The target was small ribosomal subunit protein bS6 from a Clostridiaceae bacterium, possibly a single domain of it. The binding site lay mainly on its β-strands and extended onto neighbouring loops, presenting a mixture of hydrophobic and charged side chains.

Target sequence: MVMNKYETMYIISPTVDDEQGKALVEKFNNLISEHGELEKVEEWGRKKLAYEVQDQKEGYYVLLYFSANPEFPAELERNFKINENILKYLILNKED

The starting binder was a 112-residue nanobody (VHH): EVQLVESGGGLVQAGGSLRLSCVASGIDFARAELAWYRQPPGNERDWVATIILRFAEYADSVKGRFTVSRDNAKNTLYLQMNSLEPEDTATYYCWDNENDIWGQGTLVTVSS

Backbone model:
Amino acid sequence: MVMNKYETMYIISPTVDDEQGKALVEKFNNLISEHGELEKVEEWGRKKLAYEVQDQKEGYYVLLYFSANPEFPAELERNFKINENILKYLILNKED
Amino acid sequence: EVQLVESGGGLVQAGGSLRLSCVASGIDFARAELAWYRQPPGNERDWVATIILRFAEYADSVKGRFTVSRDNAKNTLYLQMNSLEPEDTATYYCWDNENDIWGQGTLVTVSS
């Protein structure tokens, strides 16, 4: 089984309360753990955005390090895209 | 104290290239969220590019032509600008998110 190492940073909308935010973080941690190995979670907290996204000027930054098969990043991206409370996300393959 | 110093601006013909530098001091550079902005003459300051760790993003107007990068050993942020157009004429600023600090800017003029 081929496993690649990835980094992702996603940004939760500031309109989400603490409980909803915690649930979102757990959701994506679980999703990754179901499809690979979650290596590290860093919650960077609320930060200003360099540009306005969905009329928001800040967001809650979460950085994840994980290993998964090469097909999983597309699934993770789909899960980010469909969630209205995720302002932005970026996924990088550390092996590239 | 936190300081950002831009350099590398100048006069260039359309289609040309320039590389801007921003030397940072007093910040945790390796983990900093840093950005380039530009202010065209008589206009508002516009976002150009952002970099945090290895993640980079670009404004649509510069995507494919500009590349942001960083050298953590030199505490230096770069902006490589290719295929320059007269509309890219502006004073370019670097910005540090954590401290909300700007450099003094470096002027880029693209002649047609």
């Amino acid at each position: 089984m081929v496993m690649n190492k990835y980094e992702t940073m996603y940004i939760i909308s500031p309109t989400v309360d603490d409980e909803q935010g915690k649930a979102l973080v757990e959701k994506f941690n679980n999703l990754i753990s179901e499809h690979g190995e979650l290596e590290k979670v860093e919650e960077w907290g609320r930060k200003k955005l360099a540009y306005e996204v969905q009329d928001q000027k800040e967001g809650y930054y979460v950085l994840l390090y994980f290993s998964a098969n090469p097909e999983f990043p597309a699934e993770l991206e789909r899960n980010f895209k469909i969630n209205e409370n995720i302002l932005k996300y970026l996924i990088l393959n550390k092996e590239d | 104290e936190v300081q950002l110093v831009e350099s590398g601006g100048g006069l260039v013909q359309a289609g040309g290239s320039l590389r801007l530098s921003c030397v940072a001091s007093g910040i945790d550079f390796a983990r900093a969220e840093l950005a380039w902005y530009r202010q065209p003459p008589g206009n508002e300051r516009d976002w150009v590019a952002t970099i945090i760790l290895r993640f980079a993003e670009y404004a649509d107007s510069v995507k494919g032509r500009f590349t942001v990068s960083r050298d953590n050993a030199k505490n230096t942020l770069y902006l490589q600008m290719n295929s320059l157009e007269p509309e890219d004429t502006a004073t370019y600023y670097c910005w540090d998110n954590e401290n909300d600090i700007w450099g003094q800017g470096t002027l880029v003029t693209v002649s047609s």

Residues were numbered sequentially along each chain, without an antibody numbering scheme. All structures and effects on binding came from computational prediction rather than laboratory measurement. Every mutation was made in the binder, on the best design so far, called the baseline.

## Candidate 1: L53S

When introduced into the starting binder, L53S had essentially no effect on predicted binding. In CDR2, Leu53 had packed against target Trp44 and Leu63, whereas serine hydrogen-bonded to target Glu7. The polar contact may have offset the lost packing, although other contacts also shifted, and binder Arg31 lost its salt bridge to target Glu42. The baseline was unchanged.

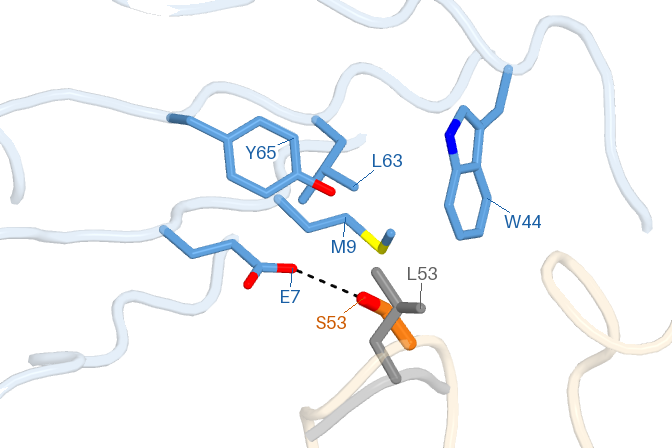
L53S is shown with the old side chain in gray, the new one in orange, and target Glu7, Met9, Trp44, Leu63 and Tyr65 in blue. Dashes in these pictures mark polar contacts in a single prediction; only those that persist from model to model count as bonds in the text.

## Candidate 2: R31M

The binder bearing R31M was predicted to bind far worse than the baseline. Arg31, in CDR1, had formed a salt bridge with target Glu42 and rested against target Trp44. With methionine, no reliable binding mode emerged. Methionine is also long and flexible, which suggested that arginine's charged, hydrogen-bonding tip was what mattered.

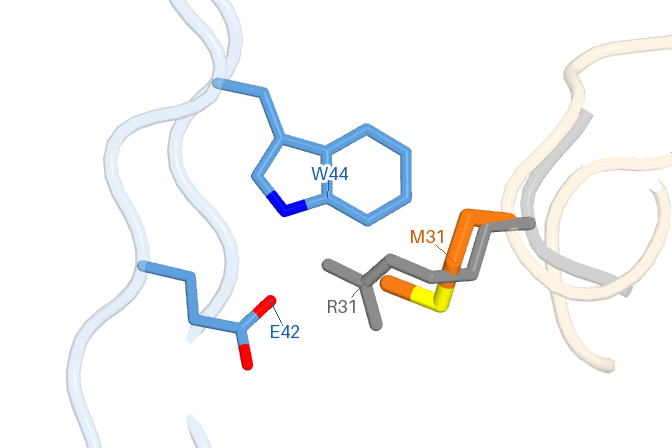
R31M is shown beside target Glu42 and Trp44.

## Candidate 3: T50I

T50I was judged a loss for predicted binding. Both threonine and isoleucine at this CDR2 position touched target Ala50, so the larger side chain found no new partner. Binder Glu57 meanwhile stopped packing against target Tyr51, possibly because the added bulk disturbed the fit nearby.

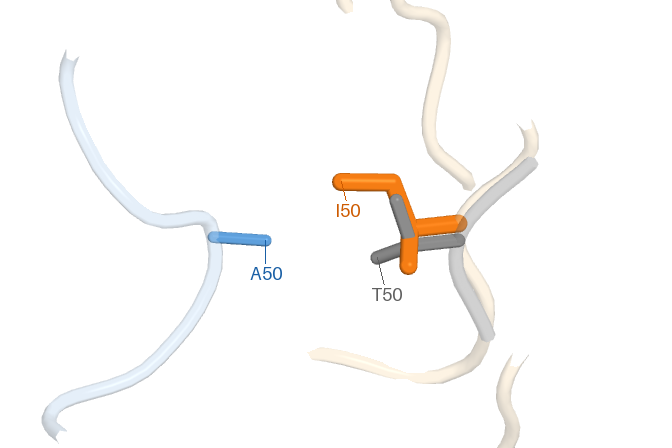
T50I is shown beside target Ala50.

## Candidate 4: E33L

For E33L, the computed verdict was a gain. Glu33, in CDR1, had hydrogen-bonded to target Tyr61, and leucine packed against that residue instead. Binder Tyr37 gained packing on target Ala50, while binder Thr50, Phe55 and Glu57 each lost a contact. Burying a carboxylate is costly, so a nonpolar side chain may have suited this spot better. E33L entered the baseline.

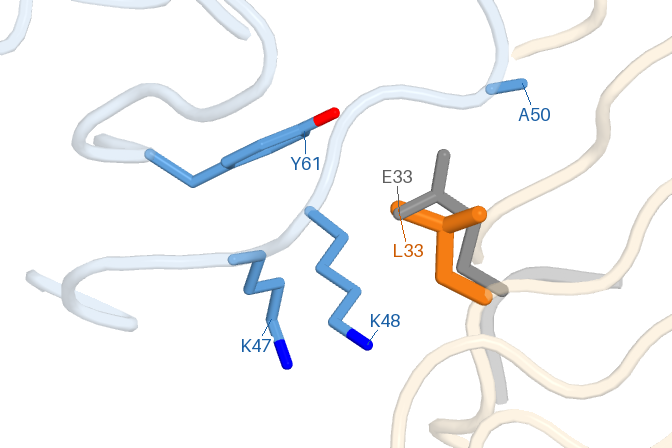
E33L is shown among target Lys47, Lys48, Ala50 and Tyr61.

## Candidate 5: R31S, L33E and I52P

For the variant combining R31S, L33E and I52P, the modelled interface was far weaker. No dependable complex was obtained. The mutations removed the arginine that engaged target Glu42 and Trp44, restored the glutamate near target Tyr61, and replaced a CDR2 isoleucine that packed on target Met9 and Trp44. Proline could also have distorted the backbone, but the individual effects could not be separated.

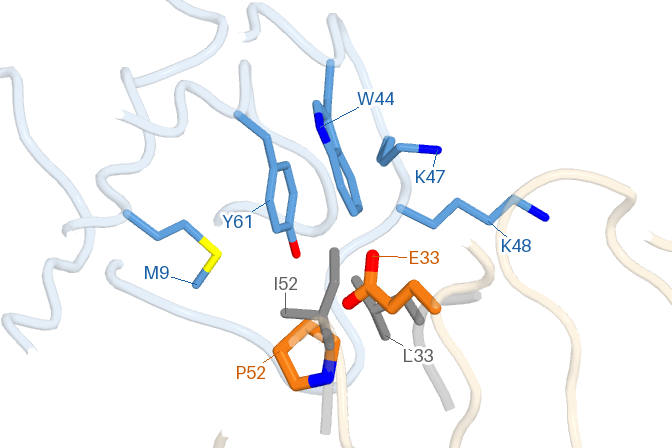
L33E and I52P are shown with target Met9, Trp44, Lys47, Lys48 and Tyr61.

## Candidate 6: L53S

The L53S variant was rebuilt on the baseline containing Leu33, and it was the weaker predicted binder. Serine again gave up the packing on target Trp44 and Leu63, but this time only grazed target Glu7, with no hydrogen bond. Binder Ile52 also moved from target Met9 toward Lys47 and Tyr61. Serine's value here appeared to depend on whether its hydroxyl found a partner.

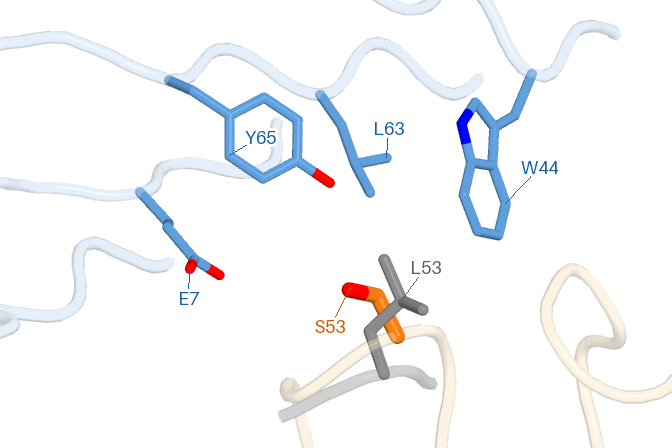
L53S is shown with target Glu7, Trp44, Leu63 and Tyr65.

## Candidate 7: R31L

When introduced into the baseline, R31L severely impaired predicted binding. Leucine could not reproduce the salt bridge to target Glu42, and the binder had no convincing placement. As with methionine, a hydrophobic side chain seemed insufficient, even beside target Trp44.

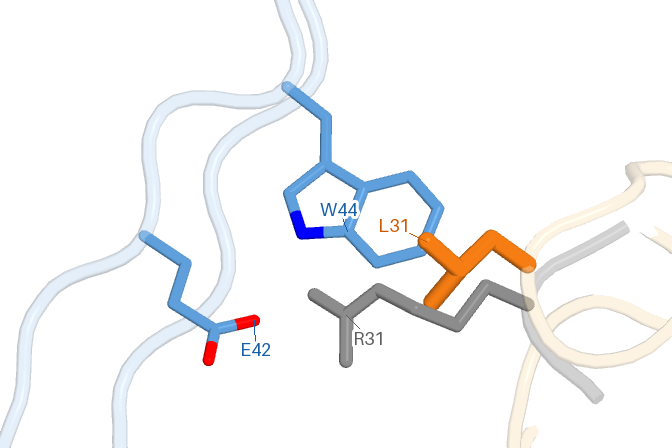
R31L is shown beside target Glu42 and Trp44.

## Candidate 8: F55L

The binder bearing F55L was predicted to bind about as well as the baseline. Phe55, in CDR2, had covered target Glu7, Thr8, Met9, Leu90 and Leu92. Leucine kept the contacts with Met9 and both target leucines, suggesting that this patch needed hydrophobic cover but not an aromatic ring. Binder Arg54 lost its salt bridge to target Glu7 without an evident net cost. The mutation was not retained.

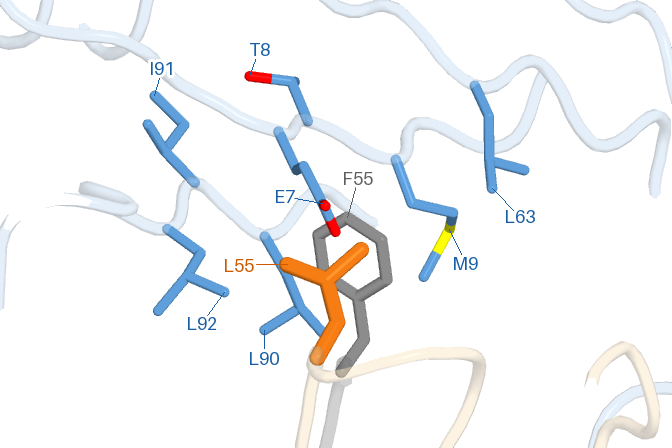
F55L is shown against target Glu7, Thr8, Met9, Leu63, Leu90, Ile91 and Leu92.

## Candidate 9: I52F, N97K and E98W

I52F, N97K and E98W together were judged a large loss for predicted binding. Binder Ile52 had packed on target Met9 and Trp44. In CDR3, Asn97 had hydrogen-bonded to the backbone of target Lys48, and Glu98 had lain at the edge of target Lys47. The variant could not be placed with confidence. Crowding or added positive charge near the target's lysines could have contributed, but no mutation was isolated.

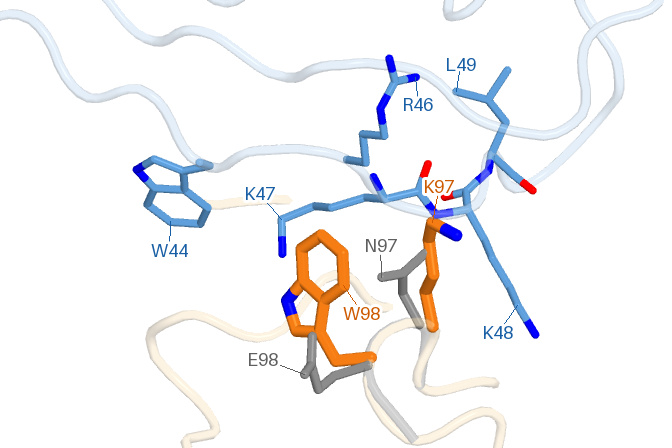
N97K and E98W are shown with the variant laid onto the earlier design's pose, near target Trp44, Arg46, Lys47, Lys48 and Leu49.

## Candidate 10: D100Y

For D100Y, the computed verdict was a large loss. Asp100, in CDR3, had packed against target Lys48 and formed a salt bridge with it. Tyrosine removed the negative charge and added bulk, and no reliable complex remained. This lysine probably favoured a compact, acidic partner.

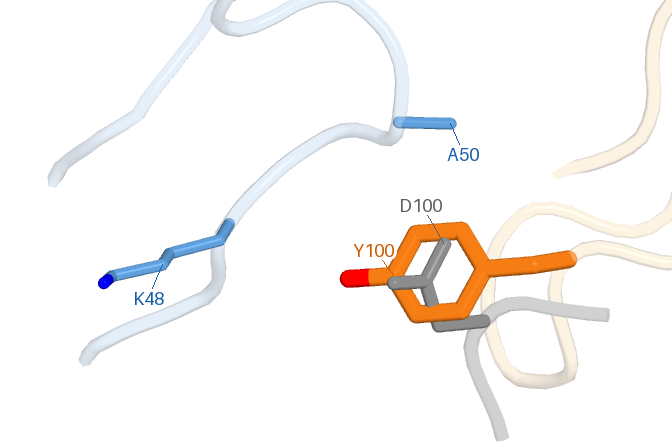
D100Y is shown beside target Lys48 and Ala50.

## Candidate 11: R54M

For the R54M variant, the modelled interface was weaker. Arg54, in CDR2, had formed a salt bridge with target Glu7 and lain against target Lys94. Methionine lost both contacts and packed on target Leu92 instead. A nonpolar side chain was apparently a poor match for this charged part of the site.

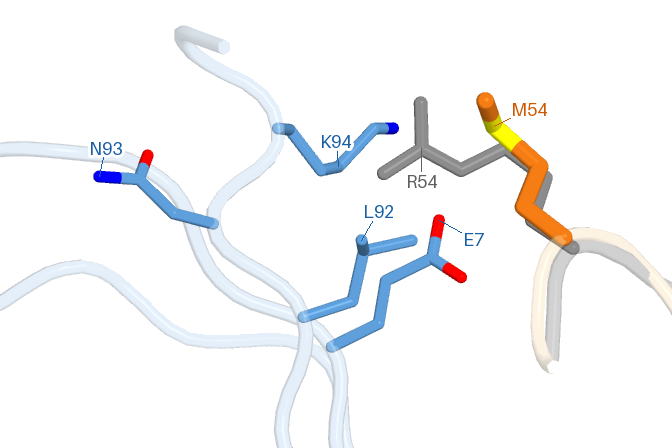
R54M is shown with target Glu7, Leu92, Asn93 and Lys94.

## Candidate 12: L33F, F55W and N97R

The variant with L33F, F55W and N97R was built from the baseline and was by far the weaker predicted binder. It enlarged the side chains facing target Tyr61 and the Met9, Leu90 and Leu92 patch, and put a positive charge where asparagine had bonded to the backbone of target Lys48. No credible binding mode was found. Crowding and repulsion were both plausible, and neither was tested alone.

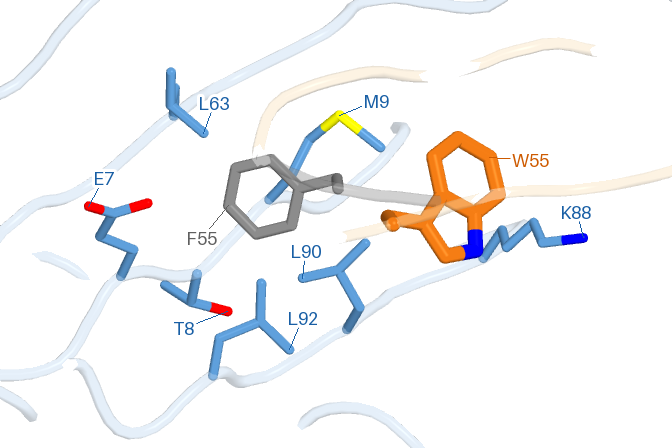
F55W is shown with target Glu7, Thr8, Met9, Leu63, Lys88, Leu90 and Leu92.

## Candidate 13: F55R

When introduced into the baseline, F55R greatly impaired predicted binding. Arginine still reached target Leu90 and Leu92 but lost Glu7, Thr8 and Met9. Binder Leu53 also left target Trp44 and Leu63. Since leucine had been tolerated at position 55, the likely problem was a charged group on a largely hydrophobic patch.

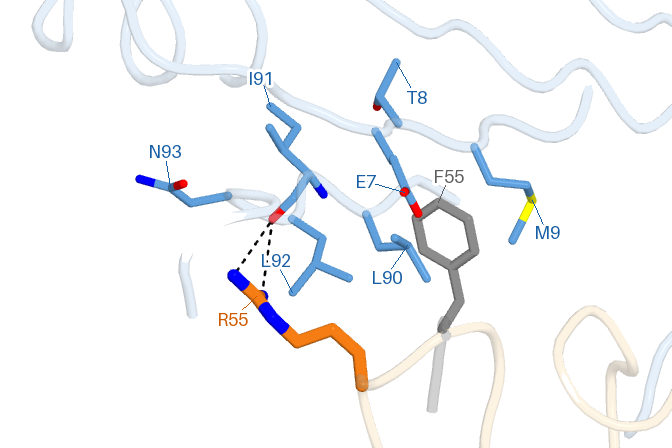
F55R is shown with target Glu7, Thr8, Met9, Leu90, Ile91, Leu92 and Asn93.

## Candidate 14: L53K

The binder bearing L53K was predicted to bind about as well as the baseline. Lysine preserved leucine's packing on target Trp44 and Leu63, while adding a hydrogen bond to target Tyr65 and a salt bridge to target Glu42. Binder Arg31 lost its own bridge to Glu42, so the change may have largely swapped one partner for another. The baseline was kept.

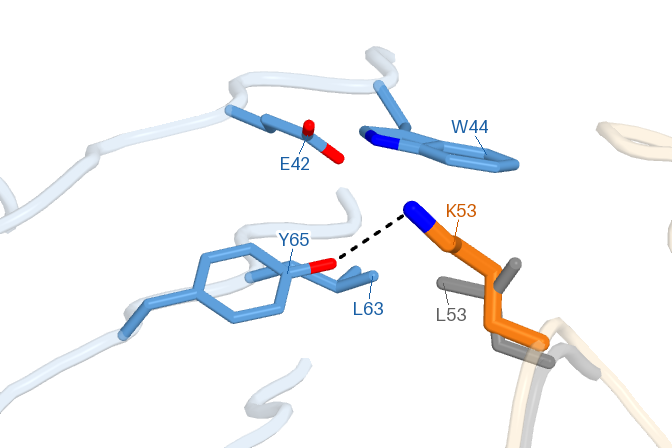
L53K is shown with target Glu42, Trp44, Leu63 and Tyr65.

## Candidate 15: A56T

A56T was judged a gain for predicted binding. Both alanine and threonine at this CDR2 position only brushed target Leu90, so direct contacts did not explain the result. The neighbouring binder Phe55 regained packing on target Leu63, and the β-branched threonine may have helped to position it. A56T joined E33L in the baseline.

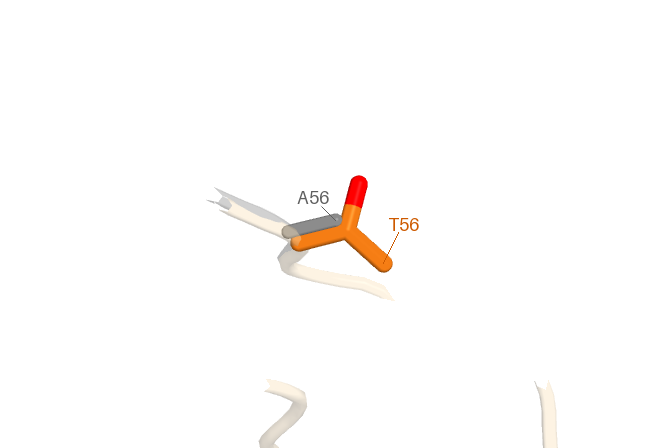
A56T is shown with no target residue close enough to be drawn.

## Candidate 16: R54N

For R54N, the computed verdict was neutral. Asparagine replaced the salt bridge to target Glu7 with a hydrogen bond and gave up the contact with target Lys94. Set against the methionine result, this suggested that polarity mattered more here than positive charge. Arg54 was retained.

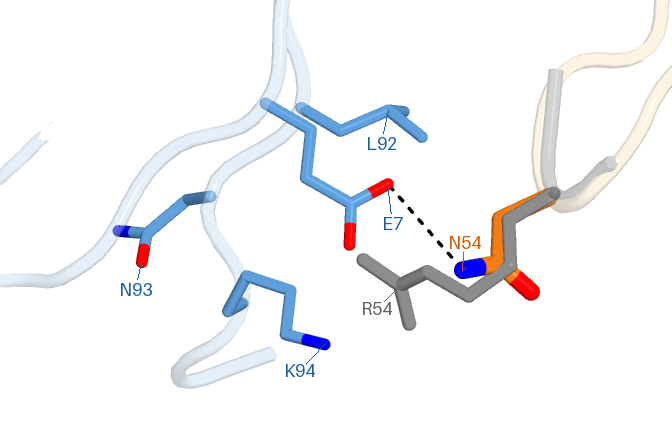
R54N is shown with target Glu7, Leu92, Asn93 and Lys94.

## Candidate 17: L33V

For the L33V variant, the modelled interface bound about the same. The shorter valine no longer packed on target Tyr61 and came only marginally into contact with target Trp44 and Lys47. The earlier benefit of E33L may therefore have owed more to removing the glutamate than to packing on Tyr61. Leu33 was retained.

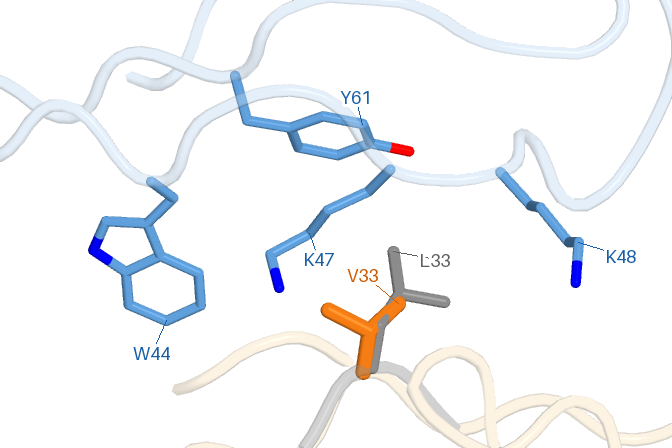
L33V is shown with target Trp44, Lys47, Lys48 and Tyr61.

## Candidate 18: F29W, L53S and F55L

The variant with F29W, L53S and F55L was built from the baseline and was the stronger predicted binder. Position 29, in CDR1, made no persistent target contact with either side chain. Ser53 exchanged packing on target Trp44 for a hydrogen bond to target Glu7. Leu55 covered much the same patch as phenylalanine, gaining target Ile91 and losing Leu63, while binder Ile52 picked up target Tyr61 and Leu63.

Binder Arg31 and Arg54 both lost their salt bridges, and Arg31 gained a hydrogen bond to the backbone of target Glu43. The smaller side chains may have let CDR2 settle more closely. However, neither L53S nor F55L had helped alone on earlier baselines, and F29W was never isolated, so the gain belonged to the set. All three were carried forward.

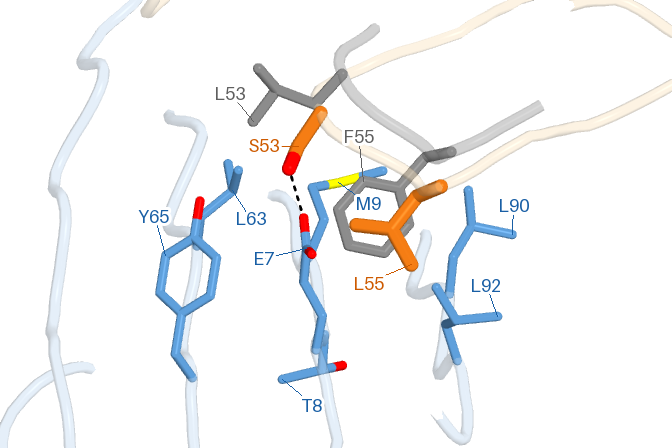
F55L and L53S are shown with target Glu7, Thr8, Met9, Leu63, Tyr65, Leu90 and Leu92.

## Candidate 19: R54K

When introduced into this baseline, R54K had essentially no effect on predicted binding. Position 54 now hydrogen-bonded to target Glu7 through its backbone, a contact that arginine and lysine made equally. The baseline was unchanged.

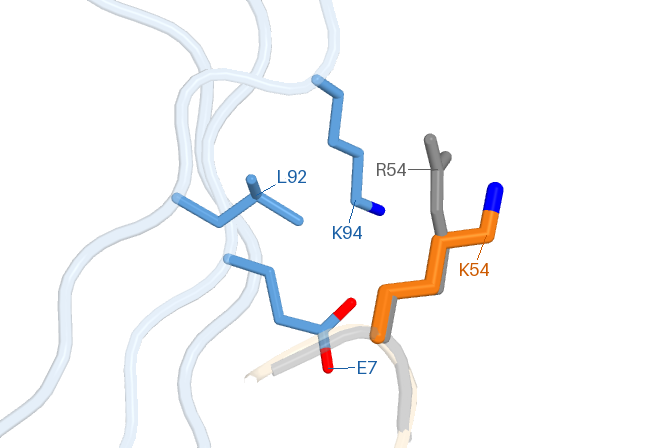
R54K is shown with target Glu7, Leu92 and Lys94.

## Final design and target preferences

The best design was candidate 18, carrying F29W, E33L, L53S, F55L and A56T. Its interface was modelled with confidence, and its predicted binding was far better than that of the starting nanobody.

Final sequence: EVQLVESGGGLVQAGGSLRLSCVASGIDWARALLAWYRQPPGNERDWVATIISRLTEYADSVKGRFTVSRDNAKNTLYLQMNSLEPEDTATYYCWDNENDIWGQGTLVTVSS

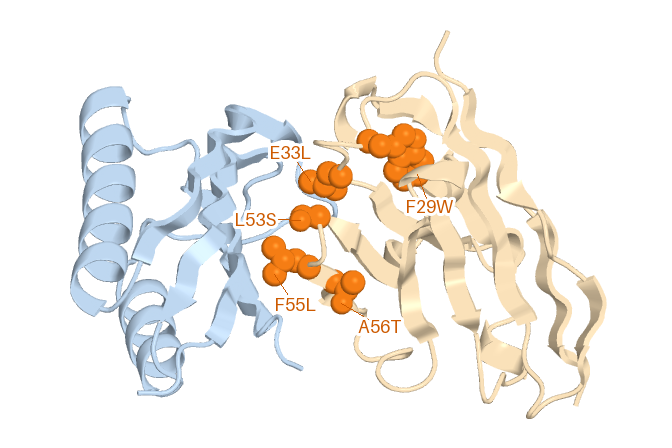
The final complex is shown with the target in pale blue, the binder in pale orange, and side chains that differ from the start as orange spheres.

The predictions favoured a hydrophobic centre on the target's strands. Binder Ile52 packed on target Met9, Trp44, Tyr61 and Leu63, and either leucine or phenylalanine at position 55 covered target Met9, Leu90 and Leu92. Position 33, near target Tyr61, preferred an aliphatic residue to glutamate. Threonine was favoured over alanine at position 56, probably for indirect reasons.

Around this centre, the predictions favoured polar partners. Binder Arg31 packed on target Trp44 and finally bonded to the backbone of target Glu43 and Trp44, so its bridge to Glu42 appeared dispensable. Position 54 accepted arginine, asparagine or lysine near target Glu7, while Ser53 was tolerated when it hydrogen-bonded to that glutamate. Binder Asp100, Glu98 and Glu57 paired with target Lys48, Lys47 and Lys88, respectively, and binder Asn97 bonded to the backbone of Lys48. Framework Tyr37 and Trp47 held the target's loop at Ala50 and Tyr51.

The predictions disfavoured nonpolar replacements at binder positions 31 and 54, isoleucine at 50, arginine at 55 and tyrosine at 100. Proline or phenylalanine at 52, phenylalanine at 33, tryptophan at 55 or 98, and positive charge at 97 appeared only in unsuccessful combinations, so they warranted caution without being individually ruled out.